# Tuning a minibinder against a carrier domain-containing protein

The starting design is a 69-residue helical minibinder that lays its first two helices against a largely helical face of its target, a carrier domain-containing protein.

Target sequence: MDELIKELKIKLIDTLNLMDVTPDDIDENAQFVGGELGIDSIDVLEMVVMIEKDYQVTINNKEIGEKVFSTLTALAEYISENSSRSSS

Starting design: SPPTEPQLAERLRPFAVRYLREAARNGEDLDAAARSLTKMRMAVNGGAISDENIYRAIDEALRQVKAEQ

A model of the two together, with the target as the first chain:
């Protein structure tokens, strides 16, 4: 879980092109949308597409979308439970 | 100030174009990809863009990418 959260922080910075932000700046338990990072609903859509591509997890339901994008930790838990990536 | 609905809709269209171009490069069905993107947008939209404008932006992107094929 901690490795996945660290990886997601890097992917968030890269996917959303966040300037002057390091992984250590991101609080995985803070509100995701509308928090200190200024993430809006288009930014979240970019994340949804990246998650499908990189983790083979589809988020296309309002209830799930609202739940998993509450915090980065919630997103990581959902990915961990639902990813089709094989464990090695 | 938070982005307005027209500003968000104007950002959705080029995003949809990029998404559908990648689907085309992967040999995916573009109509199915557009339907998938619509569902993903609806899942995270939170009311920011009206349904009509979501459909319009994605349909315009779909027509553009089909014309490129």
């Amino acid at each position: 879980m901690d490795e996945l959260i660290k990886e997601l922080k890097i992917k968030l910075i890269d996917t959303l092109n966040l300037m002057d932000v390091t992984p250590d700046d991101i609080d995985e338990n803070a509100q995701f949308v509308g928090g200190e990072l200024g993430i809006d609903s288009i930014d979240v859509l970019e994340m949804v597409v990246m998650i499908e591509k990189d983790y083979q997890v589809t988020i296309n339901n309002k209830e799930i979308g609202e739940k998993v994008f509450s915090t980065l930790t919630a997103l990581a838990e959902y990915i961990s439970e639902n990813s089709s990536r094989s464990s090695s | 100030s938070p982005p307005t609905e027209p500003q968000l809709a104007e950002r959705l269209r080029p995003f949809a174009v990029r998404y559908l171009r990648e689907a085309a490069r992967n040999g995916e069905d573009l109509d199915a990809a557009a339907r998938s993107l619509t569902k993903m947008r609806m899942a995270v939209n939170g009311g920011a863009i009206s349904d009509e404008n979501i459909y319009r932006a994605i349909d315009e992107a779909l027509r553009q990418v089909k014309a490129e094929q």

On binder helix 1, Leu12 meets target Ile42, while Phe15 and Tyr19 together cover target Leu45, Glu46 and Val49. Salt bridges flank this strip, joining binder Arg11 to target Asp40 and Asp43, and binder Glu22 to target Lys53. On helix 2, binder Leu37, Met40 and Val44 rest on a hydrophobic patch that includes target Leu45, Val48 and Phe69, and binder Arg41 hydrogen-bonds to target Ser41.

Every structure and outcome here is computed, and none has been measured. Each trial alters the parent sequence, meaning the best binder design so far.

## Trial 1

Problem: What happens on changing Met40 to Leu in helix 2?

Solution: Met40 to Leu is predicted to be damaging. The side chain leaves target Val48 for Asn60, and binder Val44 loses target Phe69. The shorter, branched leucine seems to cover the hydrophobic patch less well.

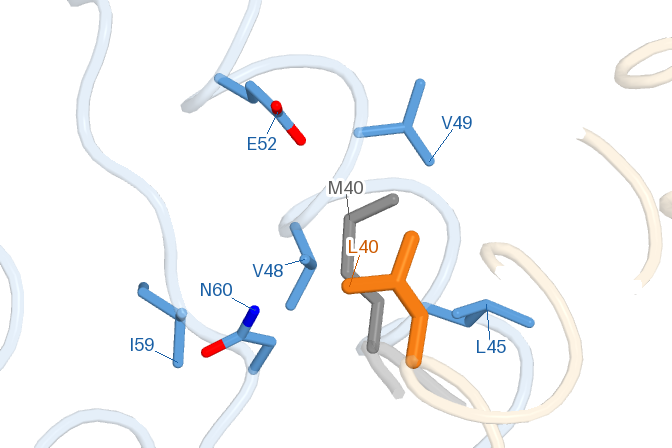
Met40 to Leu, with the old side chain gray, the new one orange, and target residues including Val48, Glu52 and Asn60 blue. Throughout, dashed lines are the polar contacts of just the one model drawn; the discussion ignores those that don't recur across predictions.

## Trial 2

Problem: How does Arg41 to Lys, also in helix 2, fare?

Solution: With Arg41 to Lys, predicted affinity rises. Lysine keeps the hydrogen bond to the target Ser41 side chain and the contact with target Leu45, but gives up the bond to that serine's backbone. These contacts do not explain the gain. Lys41 enters the parent sequence.

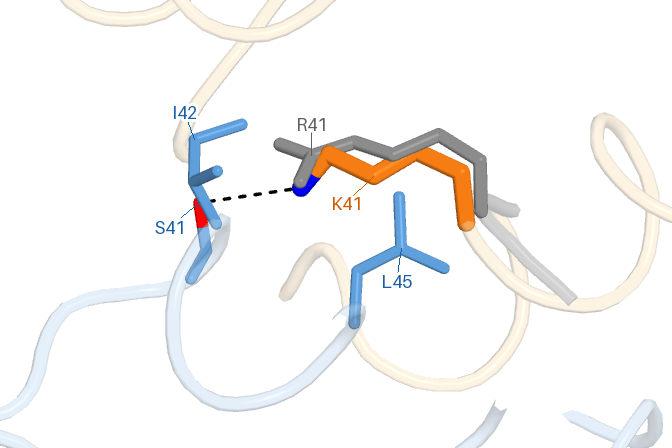
Arg41 to Lys beside target Ser41, Ile42 and Leu45.

## Trial 3

Problem: What follows from Leu37 to Tyr together with Met40 to Tyr?

Solution: Leu37 to Tyr with Met40 to Tyr is predicted to be severely damaging. The original residues touch target Leu45 and Val48, respectively, whereas the variant cannot be placed reliably on the target. The bulky rings may crowd helix 2 off the surface, though neither can be blamed alone.

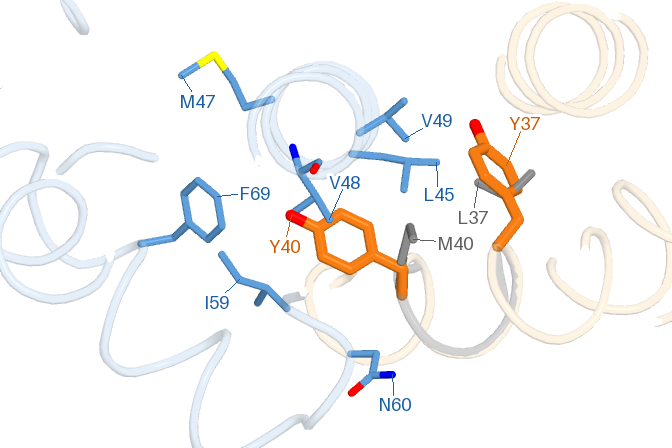
Leu37 to Tyr and Met40 to Tyr, overlaid on the parent's pose near target Leu45, Val48 and Phe69.

## Trial 4

Problem: What is the effect of pairing Lys41 to His with Val44 to Thr in the binder?

Solution: Lys41 to His with Val44 to Thr is predicted to destabilize the complex. Histidine loses the hydrogen bond to target Ser41, although binder Asn45 picks one up. The more polar threonine keeps target Val44 and Phe69 but loses Leu45. Either loss could be responsible.

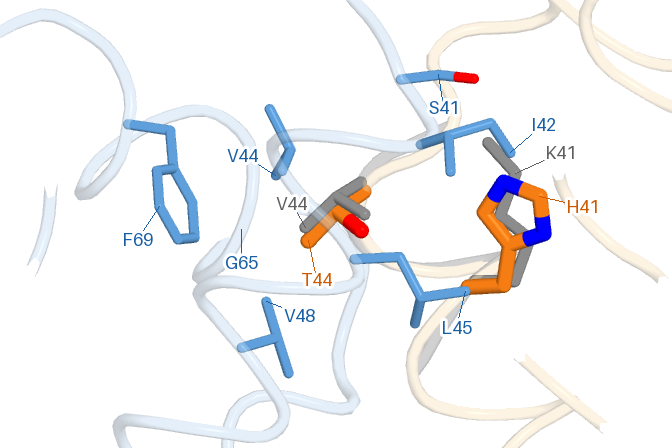
Lys41 to His and Val44 to Thr near target Ser41, Val44, Leu45 and Phe69.

## Trial 5

Problem: How does the complex respond to Leu12 to Met in helix 1?

Solution: Predicted affinity falls sharply with Leu12 to Met. Methionine retains target Ile42 and also reaches Leu45, so the contacts alone do not account for the drop. Leucine's particular shape may matter more than reach.

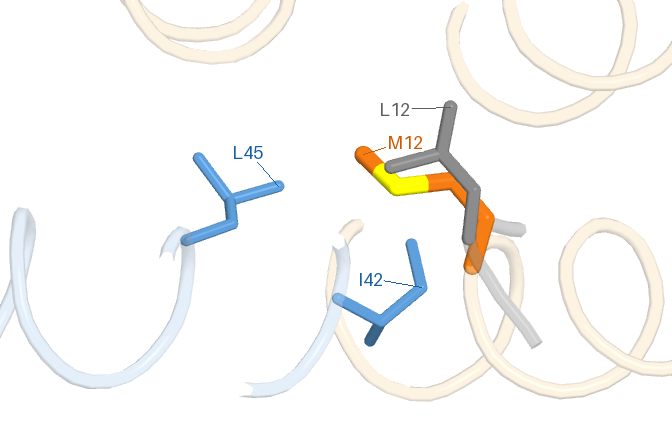
Leu12 to Met beside target Ile42 and Leu45.

## Trial 6

Problem: What does Lys41 to Ile do?

Solution: Lys41 to Ile gives lower predicted affinity. Isoleucine still touches target Leu45, but its side chain cannot hydrogen-bond to target Ser41, a plausible cost. Binder Met40 gains target Leu45 and Val49, while binder Leu8 and Leu37 lose target Ile42 and Leu45, respectively.

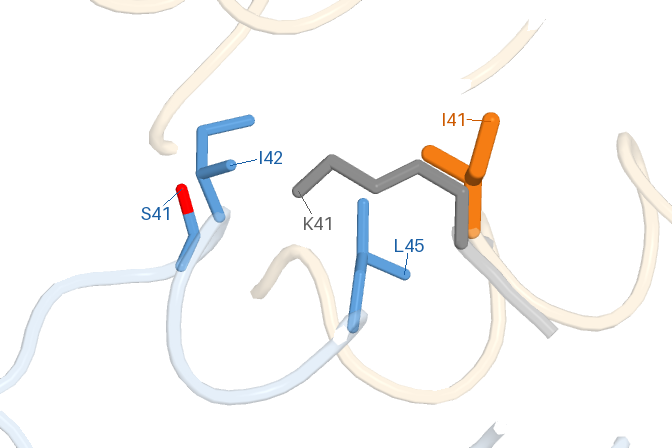
Lys41 to Ile near target Ser41, Ile42 and Leu45.

## Trial 7

Problem: What comes of changing Leu12 to Ile?

Solution: Leu12 to Ile is predicted to destabilize the complex greatly. Leucine sits against target Ile42, which isoleucine only grazes. The isomers differ in where they branch, so this result, like the one for methionine, suggests a site sensitive to shape.

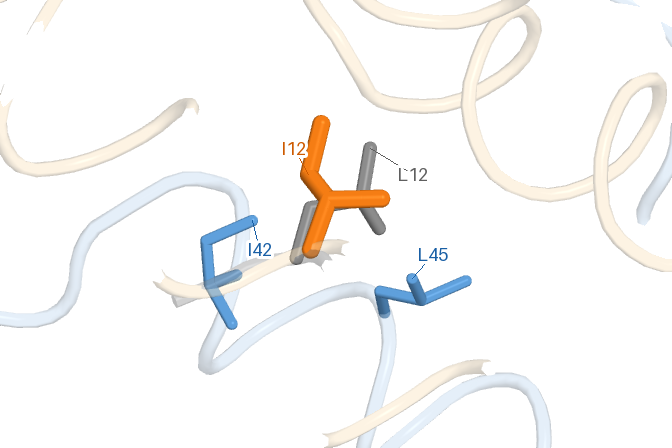
Leu12 to Ile with target Ile42 and Leu45.

## Trial 8

Problem: How does Glu22 to Asp in helix 1 affect the design?

Solution: Glu22 to Asp is predicted to be tolerated. The shorter acid loses the salt bridge to target Lys53, implying that this pairing contributes little. The parent sequence keeps Glu22.

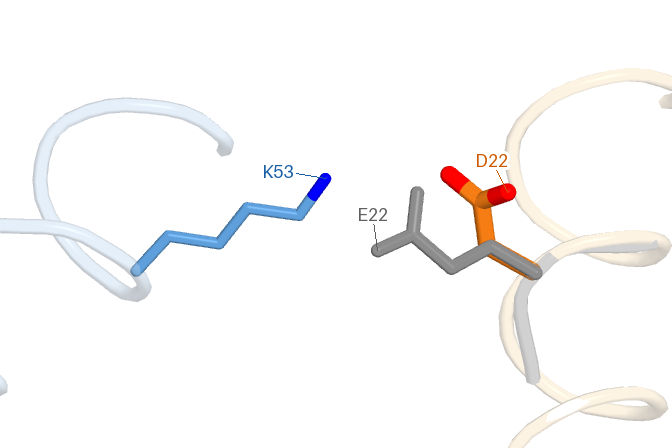
Glu22 to Asp near target Lys53.

## Trial 9

Problem: What results from combining Phe15 to Leu with Met40 to Lys?

Solution: Phe15 to Leu with Met40 to Lys is predicted to be advantageous. Leu15 keeps target Leu45 and Glu46 but releases Val49. Lys40 preserves methionine's contact with target Val48 and adds a salt bridge to target Glu52. A long hydrocarbon stem with a charged tip plausibly suits a hydrophobic patch bordered by an acid, but neither substitution is tested alone. Both join the parent sequence.

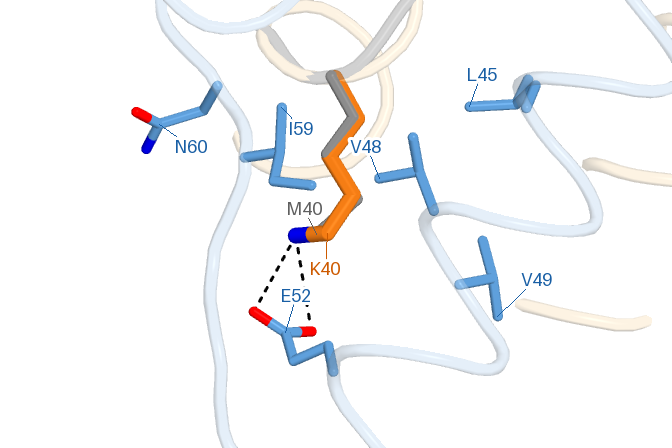
Met40 to Lys among target residues including Val48, Val49 and Glu52.

## Trial 10

Problem: What happens with Ser36 to Asp in helix 2?

Solution: Ser36 to Asp leaves predicted affinity about level. Neither residue makes lasting contact with the target, which probably explains the indifference. Ser36 stays.

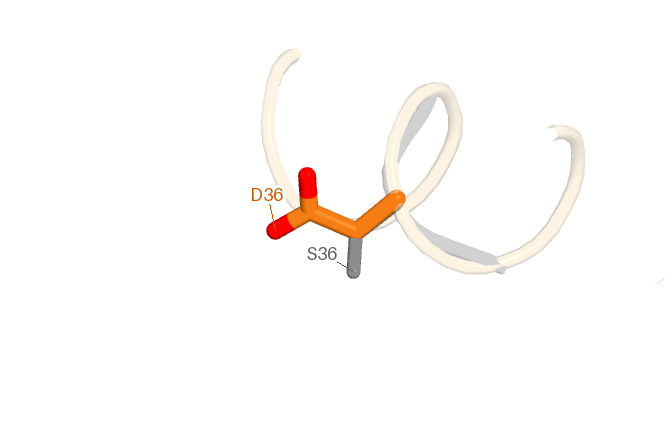
Ser36 to Asp, with no target residue near enough to show.

## Trial 11

Problem: How does Lys41 to Gln compare with the parent sequence?

Solution: Lys41 to Gln is predicted to be damaging. Glutamine stays against target Leu45 but misses the hydrogen bond to target Ser41, and binder Val44 loses target Leu45. Polarity alone appears insufficient here.

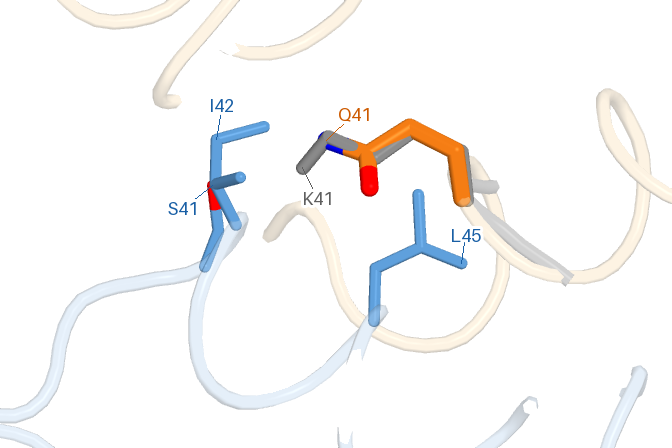
Lys41 to Gln beside target Ser41, Ile42 and Leu45.

## Trial 12

Problem: What is the effect of Lys41 to Phe?

Solution: Predicted affinity falls with Lys41 to Phe. The ring spreads across target Ser41, Ile42 and Leu45, and binder Lys40 settles against target Glu52, but lysine's hydrogen bond to target Ser41 disappears. Broader contact apparently cannot replace a long, positively charged donor.

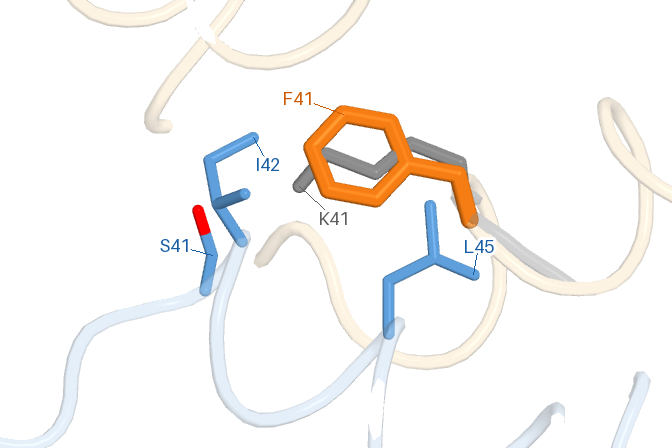
Lys41 to Phe with target Ser41, Ile42 and Leu45.

## Trial 13

Problem: What does Gly46 to Phe do in the loop after helix 2?

Solution: Gly46 to Phe is predicted to stabilize the complex. Glycine has no persistent partner, whereas phenylalanine lies against target Val33, Val44, Gly65 and Glu66. Binder Val44 also gains target Val48. The ring probably helps by burying more nonpolar surface, and it is carried forward.

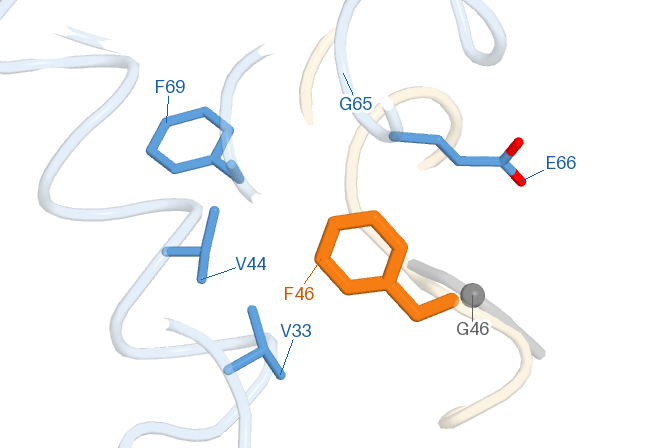
Gly46 to Phe among target Val33, Val44, Gly65, Glu66 and Phe69.

## Trial 14

Problem: How do Arg11 to Lys, Arg18 to Lys and Asp59 to Glu fare together?

Solution: Arg11 to Lys, Arg18 to Lys and Asp59 to Glu are predicted to be tolerated as a set. Lys11 maintains the salt bridges to target Asp40 and Asp43, while Lys18 drops arginine's bridge to target Glu46. Binder position 59, in helix 3, engages the target in neither form, and binder Lys41 gains target Ile42. The parent sequence is unchanged.

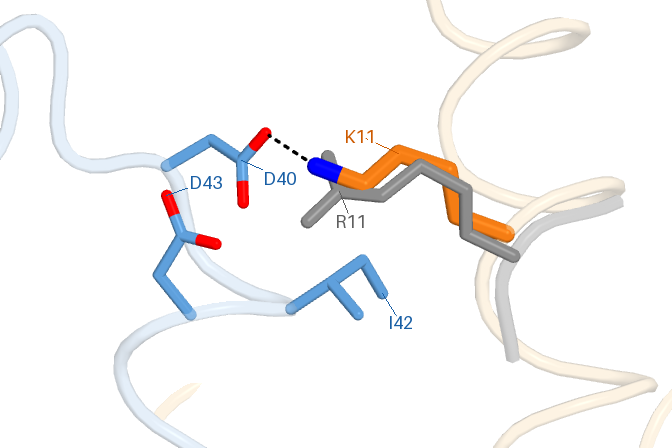
Arg11 to Lys beside target Asp40, Ile42 and Asp43.

## Trial 15

Problem: What follows from combining Arg11 to Lys, Lys41 to Arg and Ile49 to Met?

Solution: Predicted affinity is higher with Arg11 to Lys, Lys41 to Arg and Ile49 to Met. Lys11 keeps the existing salt bridges and now also leans on target Asp40. Arg41 restores the hydrogen bond to the target Ser41 backbone and lies along target Ser41, Ile42 and Leu45. Loop residue Met49, like isoleucine before it, only brushes target Ile42. Arginine's added contacts are a tempting explanation, but lysine is favored in trial 2, so no single substitution earns the credit. All three enter the parent sequence.

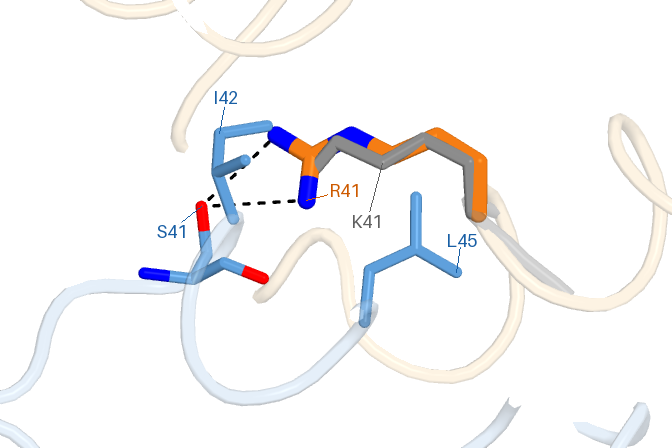
Lys41 to Arg near target Ser41, Ile42 and Leu45.

## Trial 16

Problem: What does Arg18 to Lys in helix 1 do on its own?

Solution: Arg18 to Lys leaves predicted affinity essentially unchanged. The salt bridge to target Glu46 fades to a glancing contact, suggesting that it is dispensable. Arg18 stays.

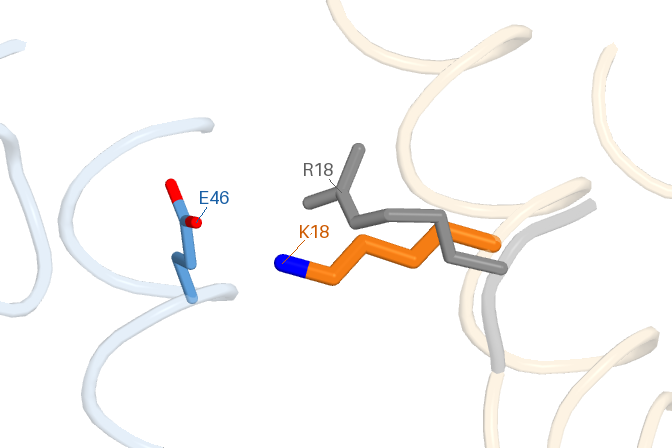
Arg18 to Lys beside target Glu46.

## The resulting design

The best design comes from trial 15, and its predicted affinity is far higher than that of the start, with a confidently modelled interface. It carries Arg11 to Lys, Phe15 to Leu, Met40 to Lys, Gly46 to Phe and Ile49 to Met, while position 41 is arginine again.

Final sequence: SPPTEPQLAEKLRPLAVRYLREAARNGEDLDAAARSLTKKRMAVNFGAMSDENIYRAIDEALRQVKAEQ

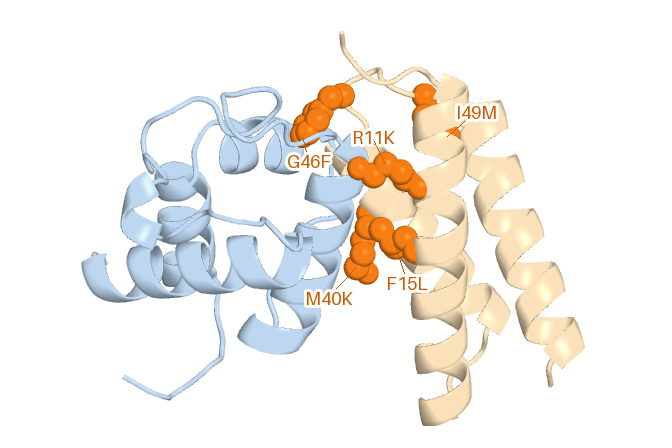
The whole final complex, with the target pale blue, the binder pale orange and side chains that differ from the start as orange spheres.

## What this target wants from a binder

The predictions favor close hydrophobic cover over target Ile42, Val44, Leu45 and Val48, supplied by binder Leu12, Leu15, Leu37 and Val44. An aromatic ring at binder position 46 extends that cover toward target Val33 and Gly65.

Around this core, they favor long, positively charged binder side chains: lysine or arginine at 11 for target Asp40 and Asp43, either one at 41 to hydrogen-bond with target Ser41, and probably lysine at 40 for target Glu52. The salt bridges from binder positions 18 and 22 appear to matter little.

They disfavor methionine or isoleucine at binder position 12, leucine at 40, paired tyrosines at 37 and 40, and side chains at 41 that give up the hydrogen bond to target Ser41, even when they touch more of the target.